The target is a response regulator from Rhodobacterales.

Target sequence: MIPAIVVDDVAADRYIARRRLAKSQAFAPVEESPDGASFLERFFTDGGLTATLSGAQSPCLVLMDINMPGMNGFETLEEMQRRIHALPGKGSEVLVMMYTSSDNPLDKSRAADFPIVRHYIVKPLSDASVAQIIEECRSARLH

Starting antibody Fv, with heavy (HC) and light (LC) chains each numbered sequentially: VH: DVQLQQSGAELVRPGASVKLSCKASGYTFTKGVVHWVKQTPVHGLEWIGAIFPDDGDTAYSQKFKGKATKTADKSSSTAYMELRSLTSEDSAVYYCTINLIGSSLLAYWGQGTLVTVSS VL: DIVMTQSPKSMSMSVGERVTLSCKASENIGTFVSWYQQKPEQSPKLLIYGASNRYTGVPDRFTGSGSATDFTLTLSSVQAEDLADYYCGQDDDLPLTFGAGTKLELK

Co-folded model of the target and the binder:
Amino acid sequence: MIPAIVVDDVAADRYIARRRLAKSQAFAPVEESPDGASFLERFFTDGGLTATLSGAQSPCLVLMDINMPGMNGFETLEEMQRRIHALPGKGSEVLVMMYTSSDNPLDKSRAADFPIVRHYIVKPLSDASVAQIIEECRSARLH
Amino acid sequence: DVQLQQSGAELVRPGASVKLSCKASGYTFTKGVVHWVKQTPVHGLEWIGAIFPDDGDTAYSQKFKGKATKTADKSSSTAYMELRSLTSEDSAVYYCTINLIGSSLLAYWGQGTLVTVSS
Amino acid sequence: DIVMTQSPKSMSMSVGERVTLSCKASENIGTFVSWYQQKPEQSPKLLIYGASNRYTGVPDRFTGSGSATDFTLTLSSVQAEDLADYYCGQDDDLPLTFGAGTKLELK
Repeated sequence: MIPAIVVDDVAADRYIARRRLAKSQAFAPVEESPDGASFLERFFTDGGLTATLSGAQSPCLVLMDINMPGMNGFETLEEMQRRIHALPGKGSEVLVMMYTSSDNPLDKSRAADFPIVRHYIVKPLSDASVAQIIEECRSARLH
Repeated sequence: DVQLQQSGAELVRPGASVKLSCKASGYTFTKGVVHWVKQTPVHGLEWIGAIFPDDGDTAYSQKFKGKATKTADKSSSTAYMELRSLTSEDSAVYYCTINLIGSSLLAYWGQGTLVTVSS
Repeated sequence: DIVMTQSPKSMSMSVGERVTLSCKASENIGTFVSWYQQKPEQSPKLLIYGASNRYTGVPDRFTGSGSATDFTLTLSSVQAEDLADYYCGQDDDLPLTFGAGTKLELK
């Protein structure tokens, strides 16, 4: 079962993403965070992923929204990368996919500059997107 | 430009069902989440649930599970809510409101539909 | 479910007075609070979102503040057209929940 979290400030958007991931039966119970700061405090600390999201066989899927109050998605990614850089080997613990209402080419280009970002998904989550997410997570399996 | 036009007032008997409508315009219907909210003097505003029109997924407050059924018709950009087994406690004003995907703002509300359940 | 507790239930004021309305959440909800104004026979109107951001067209006399569990709506100088019911609501998690409201009346 793939560990997963949805980081998104819109409760309805988190709800439907969690439900559509769960329908595939490929994911562990999907965690939720309403913003980047809460995510970094509770799930991705200075020591990397917390035990709640750590998977022995698979990286944790992180669906990351861009537009969030306070710390936005890109600022959250910048901080995640800073913490990963300080901890050898921790970057393989996460697989980030942008999950956002933005289809702006500049946002897509900026997201591609983050090594931990694997994919960019425009809301809402489709069956095809879920299938692609699963394939990407399985191809990135840990040993 | 976003408009939510709700169906007219309903006077119904206990035990009956009623189907309320909320016709949306001014945005892409499948890119918005439609919420239903009940208002009474005693309980104030109560969230009933939501429908995601792109595939018809729903969310419900536990209190209203089994009481309310929500559907959406993409071709007419209309959300529906059916209330069943009506009692006097179901007498209320019912609002539809939306959030556009990516925004949590409930800035657009229908005008409300008064439902009166009386013998 | 996240319980939103508003106080007072009602308040009588003179035009020009400062008013502070309170809303308390049963758990830490960050800044995921909105405030709504509702006049008789009208639907709710969004005033404040994200605890402190005024929605488009909302006068400067309305100020939202707070975080975590304690939130306030302040009217710096009440006008006659501000007489209404005021509701807070949280959008941190589903189900969405609202306070019971505060009625603002003229003396």

All structures and binding effects here are computed estimates that await experimental confirmation.

## Variant 1: HC D57E

In this model, HC D57E appears to leave the antibody far worse at binding the target. The original aspartate, in CDR-H2, rests against target I16 and forms salt bridges with target R19 and R20. With glutamate, the complex cannot be modelled reliably. The charge is unchanged, so the extra methylene may carry the carboxylate out of register with the arginines. The starting design stays.

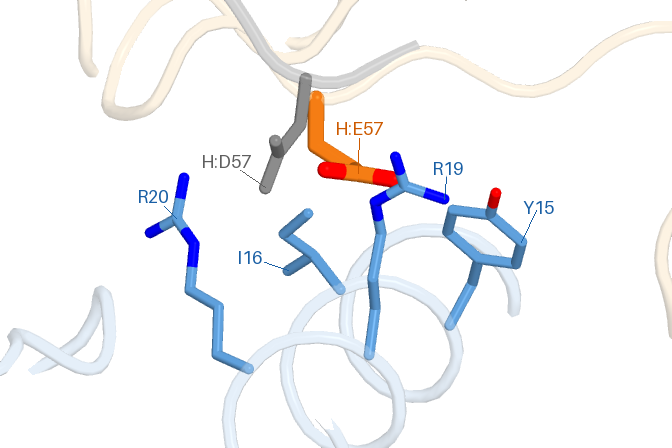
HC D57E overlaid on the earlier pose, with the old side chain gray, the new one orange, and target Y15, I16, R19 and R20 blue. Dashes in these pictures mark polar contacts in a single prediction; the text follows the consensus of the predictions, so the two can differ.

## Variant 2: HC D55E

HC D55E brings a large predicted loss in affinity and is dropped. This CDR-H2 aspartate also pairs with target R20, whereas the glutamate variant has no dependable binding orientation. A longer acid may sit badly among the neighbouring carboxylates of HC D54 and D57, though there are no new contacts to test that idea.

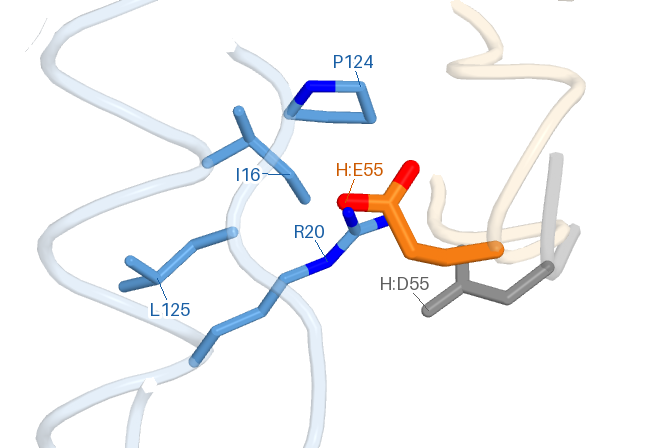
HC D55E on the earlier pose, with target I16, R20, P124 and L125.

## Variant 3: HC S104D

Compared with the starting design, HC S104D is predicted to bind far worse. The CDR-H3 serine lies against target V10, and its replacement leaves the docking uncertain. Aspartate would put a charge beside that hydrophobic side chain, near the acidic target D9 and D13, so desolvation and repulsion are both plausible costs. The serine is retained.

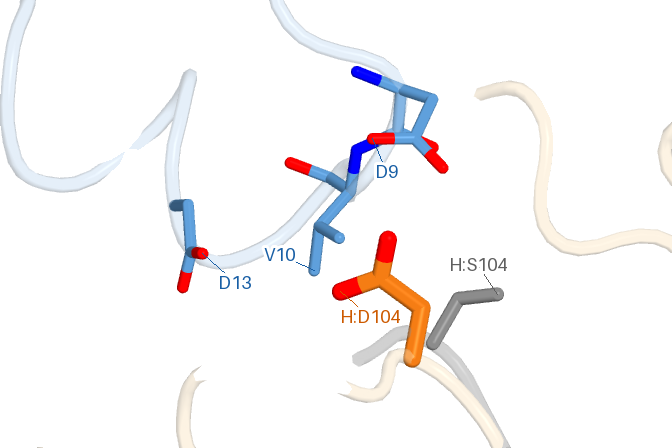
HC S104D on the earlier pose, beside target D9, V10 and D13.

## Variant 4: HC F52H

HC F52H appears to make the modelled antibody a much weaker binder. The phenylalanine in CDR-H2 covers target A12, Y15 and I16, a hydrophobic patch on a helix. Histidine gives no trustworthy complex. Its ring is smaller and more polar, and probably a poor substitute on such a surface, so phenylalanine stays.

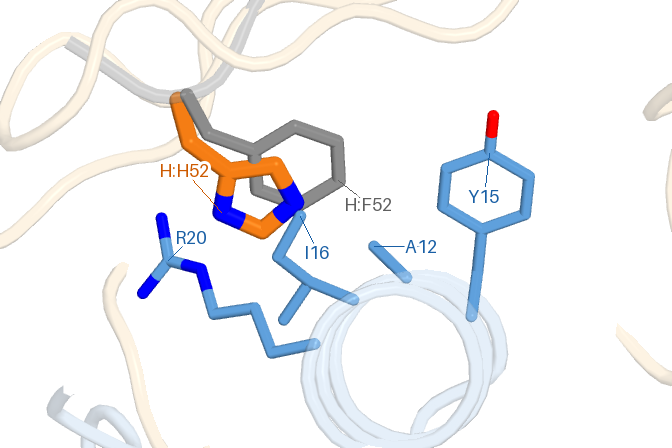
HC F52H on the earlier pose, with target A12, Y15, I16 and R20.

## Variant 5: HC D55E/A59V/S104I

For HC D55E/A59V/S104I, the computed result is a large loss in affinity. Beforehand, HC D55 pairs with target R20, HC A59 meets target Y15, and HC S104 meets target V10. Afterwards, the antibody cannot be placed with confidence. The branched side chains might crowd the interface, but HC D55E is already damaging alone, so their effects remain unknown. None is kept.

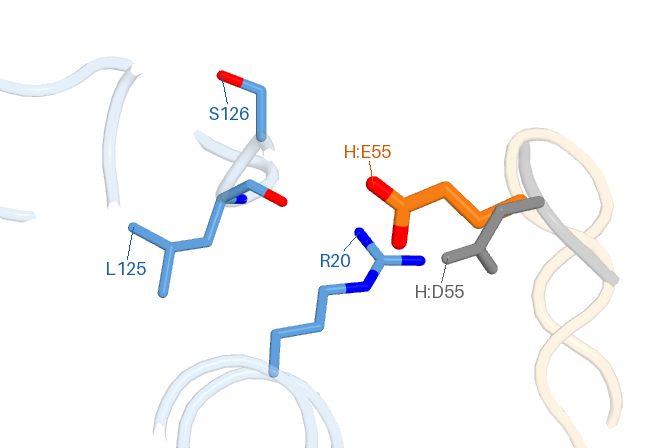
HC D55E from this variant on the earlier pose, with target R20, L125 and S126.

## Variant 6: HC G102P

Against the best design so far, HC G102P is expected to bind far worse, and it is set aside. The glycine in CDR-H3 hydrogen-bonds through its backbone to target D13, while the proline variant yields no reliable arrangement. Proline lacks an amide hydrogen and restricts the backbone, so it could remove that bond directly or bend the loop away.

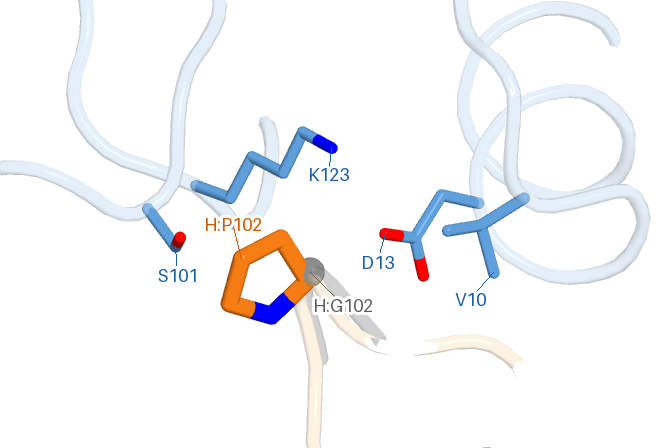
HC G102P on the earlier pose, among target V10, D13, S101 and K123.

## Variant 7: HC T58V

In the model, HC T58V leaves the antibody far less able to bind. This CDR-H2 threonine makes a backbone hydrogen bond to target Y15, and with valine the binding mode is unresolved. Valine has the same backbone and a similar shape, so the contact does not explain the loss. Perhaps the hydroxyl helps hold the loop in position. Threonine remains.

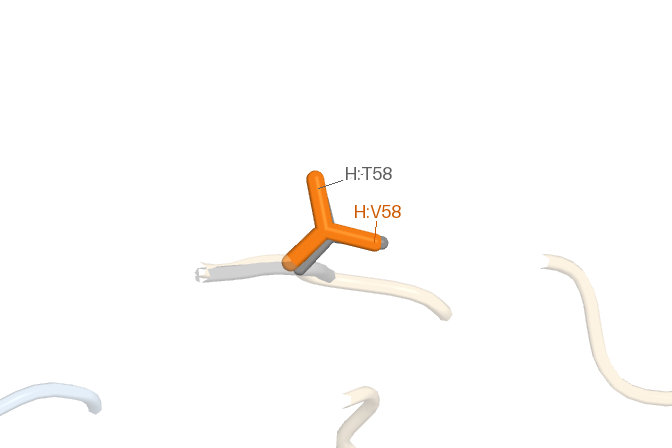
HC T58V on the earlier pose, with no target residue near enough to draw.

## Variant 8: HC D57N/T58S/S104A

Variant HC D57N/T58S/S104A shows a steep fall in predicted affinity and is discarded. The original residues supply the salt bridges to target R19 and R20, the backbone bond to target Y15, and packing against target I16 and V10. No credible complex emerges with the replacements. Neutralising HC D57 is a reasonable suspect, but its effect cannot be separated from the others.

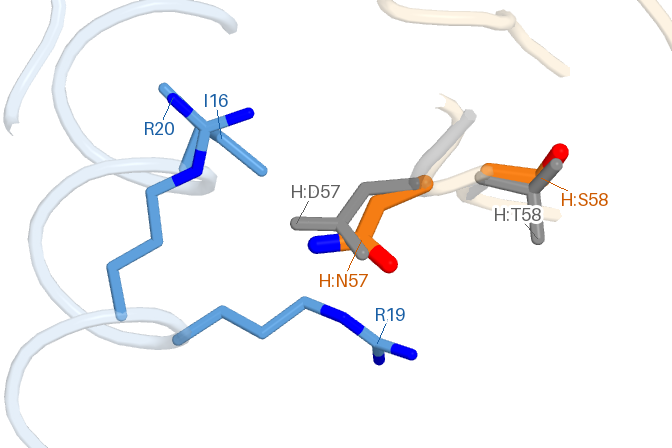
HC D57N/T58S on the earlier pose, with target I16, R19 and R20.

## Variant 9: HC D57R/S103G with LC D93I

Relative to the starting design, HC D57R/S103G with LC D93I is computed to bind far worse. Arginine at HC 57 would face the target arginines that the aspartate attracts. HC S103 in CDR-H3 only grazes target V10, and LC D93 in CDR-L3 sits near the like-charged target E32. The new contacts are too uncertain to read. Charge reversal may outweigh any relief from removing the LC acid, and glycine may loosen its loop. All three are dropped.

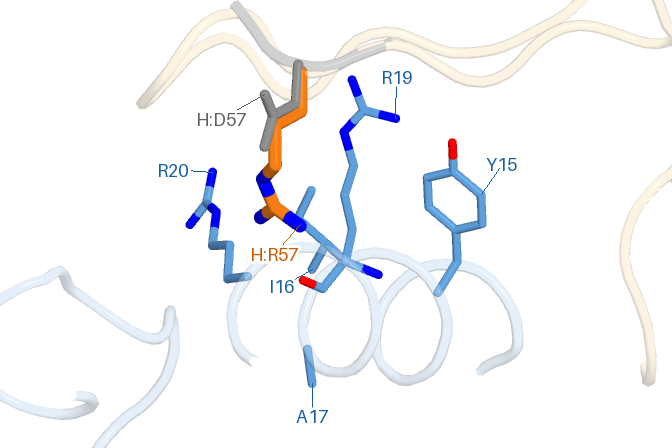
HC D57R on the earlier pose, with target Y15, I16, A17, R19 and R20.

## Variant 10: LC D91N

In this model, LC D91N appears to make the antibody better at binding. The CDR-L3 aspartate makes only glancing contact with target D9 and A11, and asparagine does the same, so the contacts alone do not explain the gain. A likely reading is that the amide keeps the shape while removing a negative charge near target D9. This becomes the best design so far.

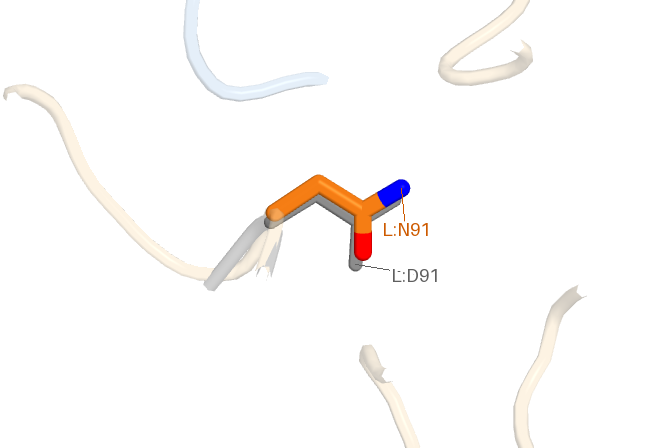
LC D91N, with no target residue close enough to be shown.

## Variant 11: HC D55Q/L105R with LC T31N

HC D55Q/L105R with LC T31N gives a large loss in computed affinity. In the best design so far, HC D55 forms salt bridges with target R20 and K23, while HC L105 in CDR-H3 and LC T31 in CDR-L1 make no persistent target contact. The variant has no well-defined placement. Lost charge pairing could matter, as could an arginine disturbing CDR-H3, but no single replacement can be blamed. The set is not carried forward.

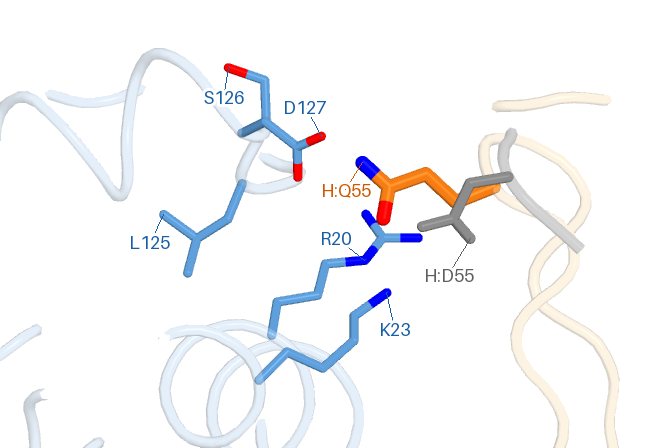
HC D55Q on the earlier pose, with target R20, K23, L125, S126 and D127.

## Variant 12: LC D92E

Set against the best design so far, LC D92E is predicted to bind better. Both residues hydrogen-bond to target R14 through the CDR-L3 backbone, so no new contact accounts for the improvement. The longer side chain may simply let its charge settle in a more comfortable place. The replacement is kept alongside LC D91N.

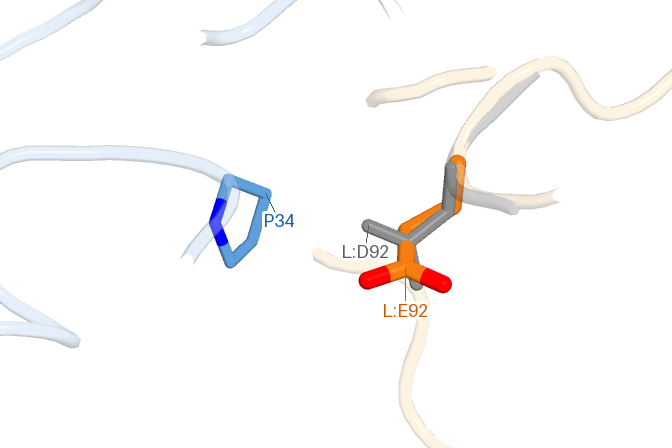
LC D92E, shown with target P34.

## Variant 13: LC F32W

LC F32W appears to weaken binding in the model. The CDR-L1 phenylalanine sits against target D9, P34 and P69. Tryptophan preserves those contacts, reaches target D35 and adds a hydrogen bond to the backbone of target D9. The contacts therefore do not explain the loss, although fitting the larger ring may cost more than the new interactions return. Phenylalanine stays.

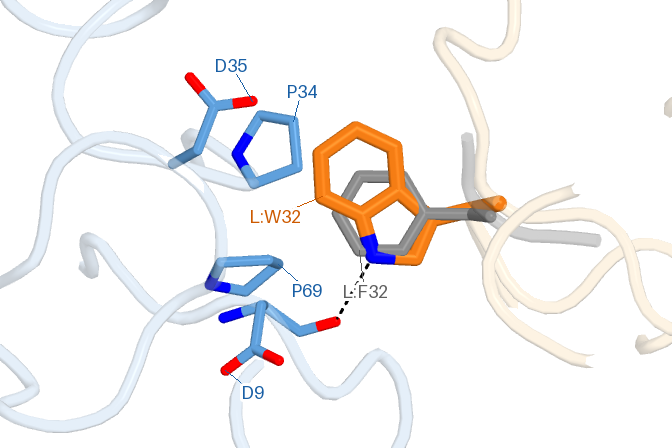
LC F32W among target D9, P34, D35 and P69.

## Variant 14: HC N99D

For HC N99D, the prediction is a large loss in affinity. The CDR-H3 asparagine lightly brushes target V10, A12 and D13, and aspartate leaves no convincing bound arrangement. Since the shape hardly changes, the likely problem is a new negative charge near target D13, or the loss of an amide that supports the loop. The asparagine is retained.

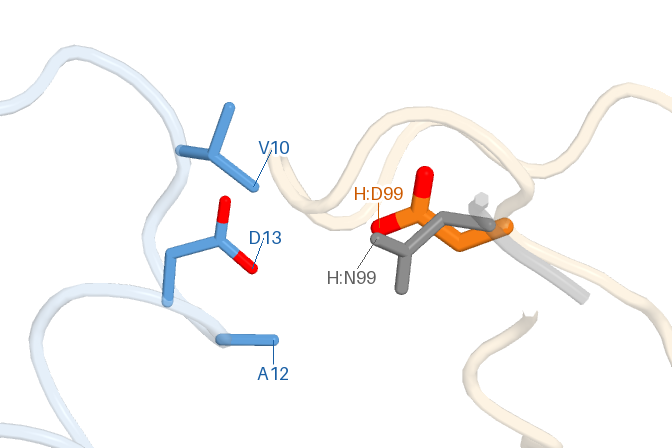
HC N99D on the earlier pose, beside target V10, A12 and D13.

## Variant 15: HC K31L/D55Q with LC E92K

Compared with the best design so far, HC K31L/D55Q with LC E92K is expected to bind better, and all three replacements are carried forward. In CDR-H1, HC K31 only skims target K123 at this stage, and leucine skims target K123 and P124. HC Q55 packs against target R20 in place of the aspartate's salt bridge. LC K92 keeps the backbone bond to target R14, and the close approach of LC D93 to target E32 disappears.

A less acidic CDR-L3 may suit this surface, though the gain cannot be assigned to one replacement. The result does suggest that a charge at HC 55 is dispensable here, and that variant 11 suffered from its other replacements or its different background. Glutamine is also about as long as glutamate, so length alone is unlikely to explain HC D55E.

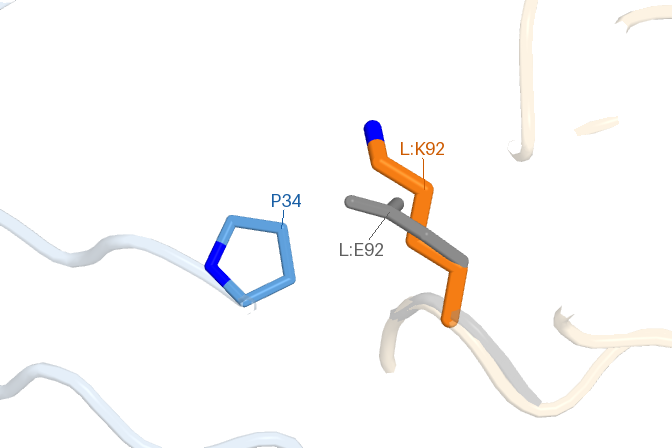
LC E92K, shown with target P34.

## Variant 16: HC Q55I

In this model, HC Q55I appears to leave the antibody worse at binding. Isoleucine lies against target R20 just as glutamine does, but nearby HC D57 loses its salt bridge to target K23. The branched, nonpolar side chain may shift CDR-H2 or suit these charged surroundings less well. Glutamine is kept.

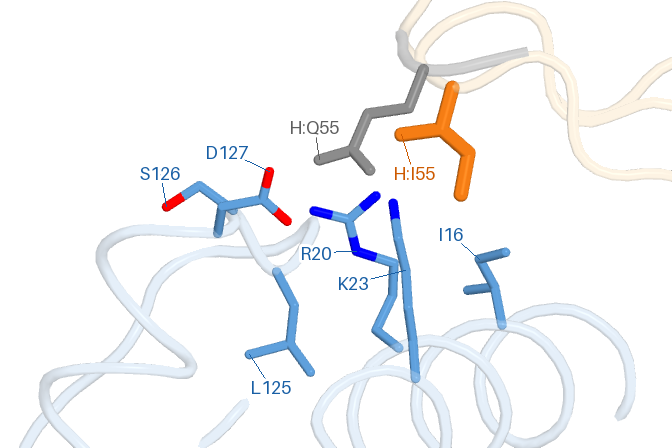
HC Q55I with target I16, R20, K23, L125, S126 and D127.

## The final design and what the target favors

The best design overall is variant 15, which carries HC K31L/D55Q and LC D91N/D92K. It is predicted to bind far better than the starting design, and its interface is modelled with confidence.

Final sequence: VH: DVQLQQSGAELVRPGASVKLSCKASGYTFTLGVVHWVKQTPVHGLEWIGAIFPDQGDTAYSQKFKGKATKTADKSSSTAYMELRSLTSEDSAVYYCTINLIGSSLLAYWGQGTLVTVSS VL: DIVMTQSPKSMSMSVGERVTLSCKASENIGTFVSWYQQKPEQSPKLLIYGASNRYTGVPDRFTGSGSATDFTLTLSSVQAEDLADYYCGQNKDLPLTFGAGTKLELK

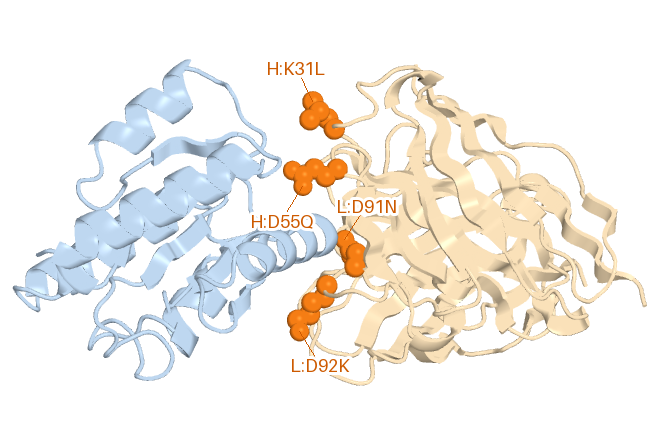
The whole final complex, with the target pale blue, the binder pale orange, and side chains that differ from the start as orange spheres.

The predictions favor a hydrophobic centre over target A11, A12, Y15 and I16. HC F52 supplies a nonpolar aromatic ring, supported by HC V33, HC A59 and LC L94. Beside it, short acids meet the target's basic patch: HC D54 pairs with target R20, and HC D57 with target R20 and K23. HC 55 accommodates aspartate or, in the final background, glutamine, whereas glutamate and isoleucine fare worse where tried.

Loop geometry appears to matter too. Threonine at HC 58 and glycine at HC 102 are preferred for the positions that bond through their backbones to target Y15 and D13. The small, neutral HC S104 fits against target V10, HC I101 covers target K123 and P124, and phenylalanine suits LC 32 better than the bulkier tryptophan.

Near target D9 and D13, the predictions favor neutral side chains, with asparagine preferred to aspartate at both LC 91 and HC 99. LC 92 contacts target R14 through its backbone and accepts either charge, while LC D93 forms a salt bridge with that arginine. For predicted affinity, the main things to avoid are extra acids facing the target's acidic stretch, a polar ring in the hydrophobic centre, proline at HC 102, and longer acids in CDR-H2.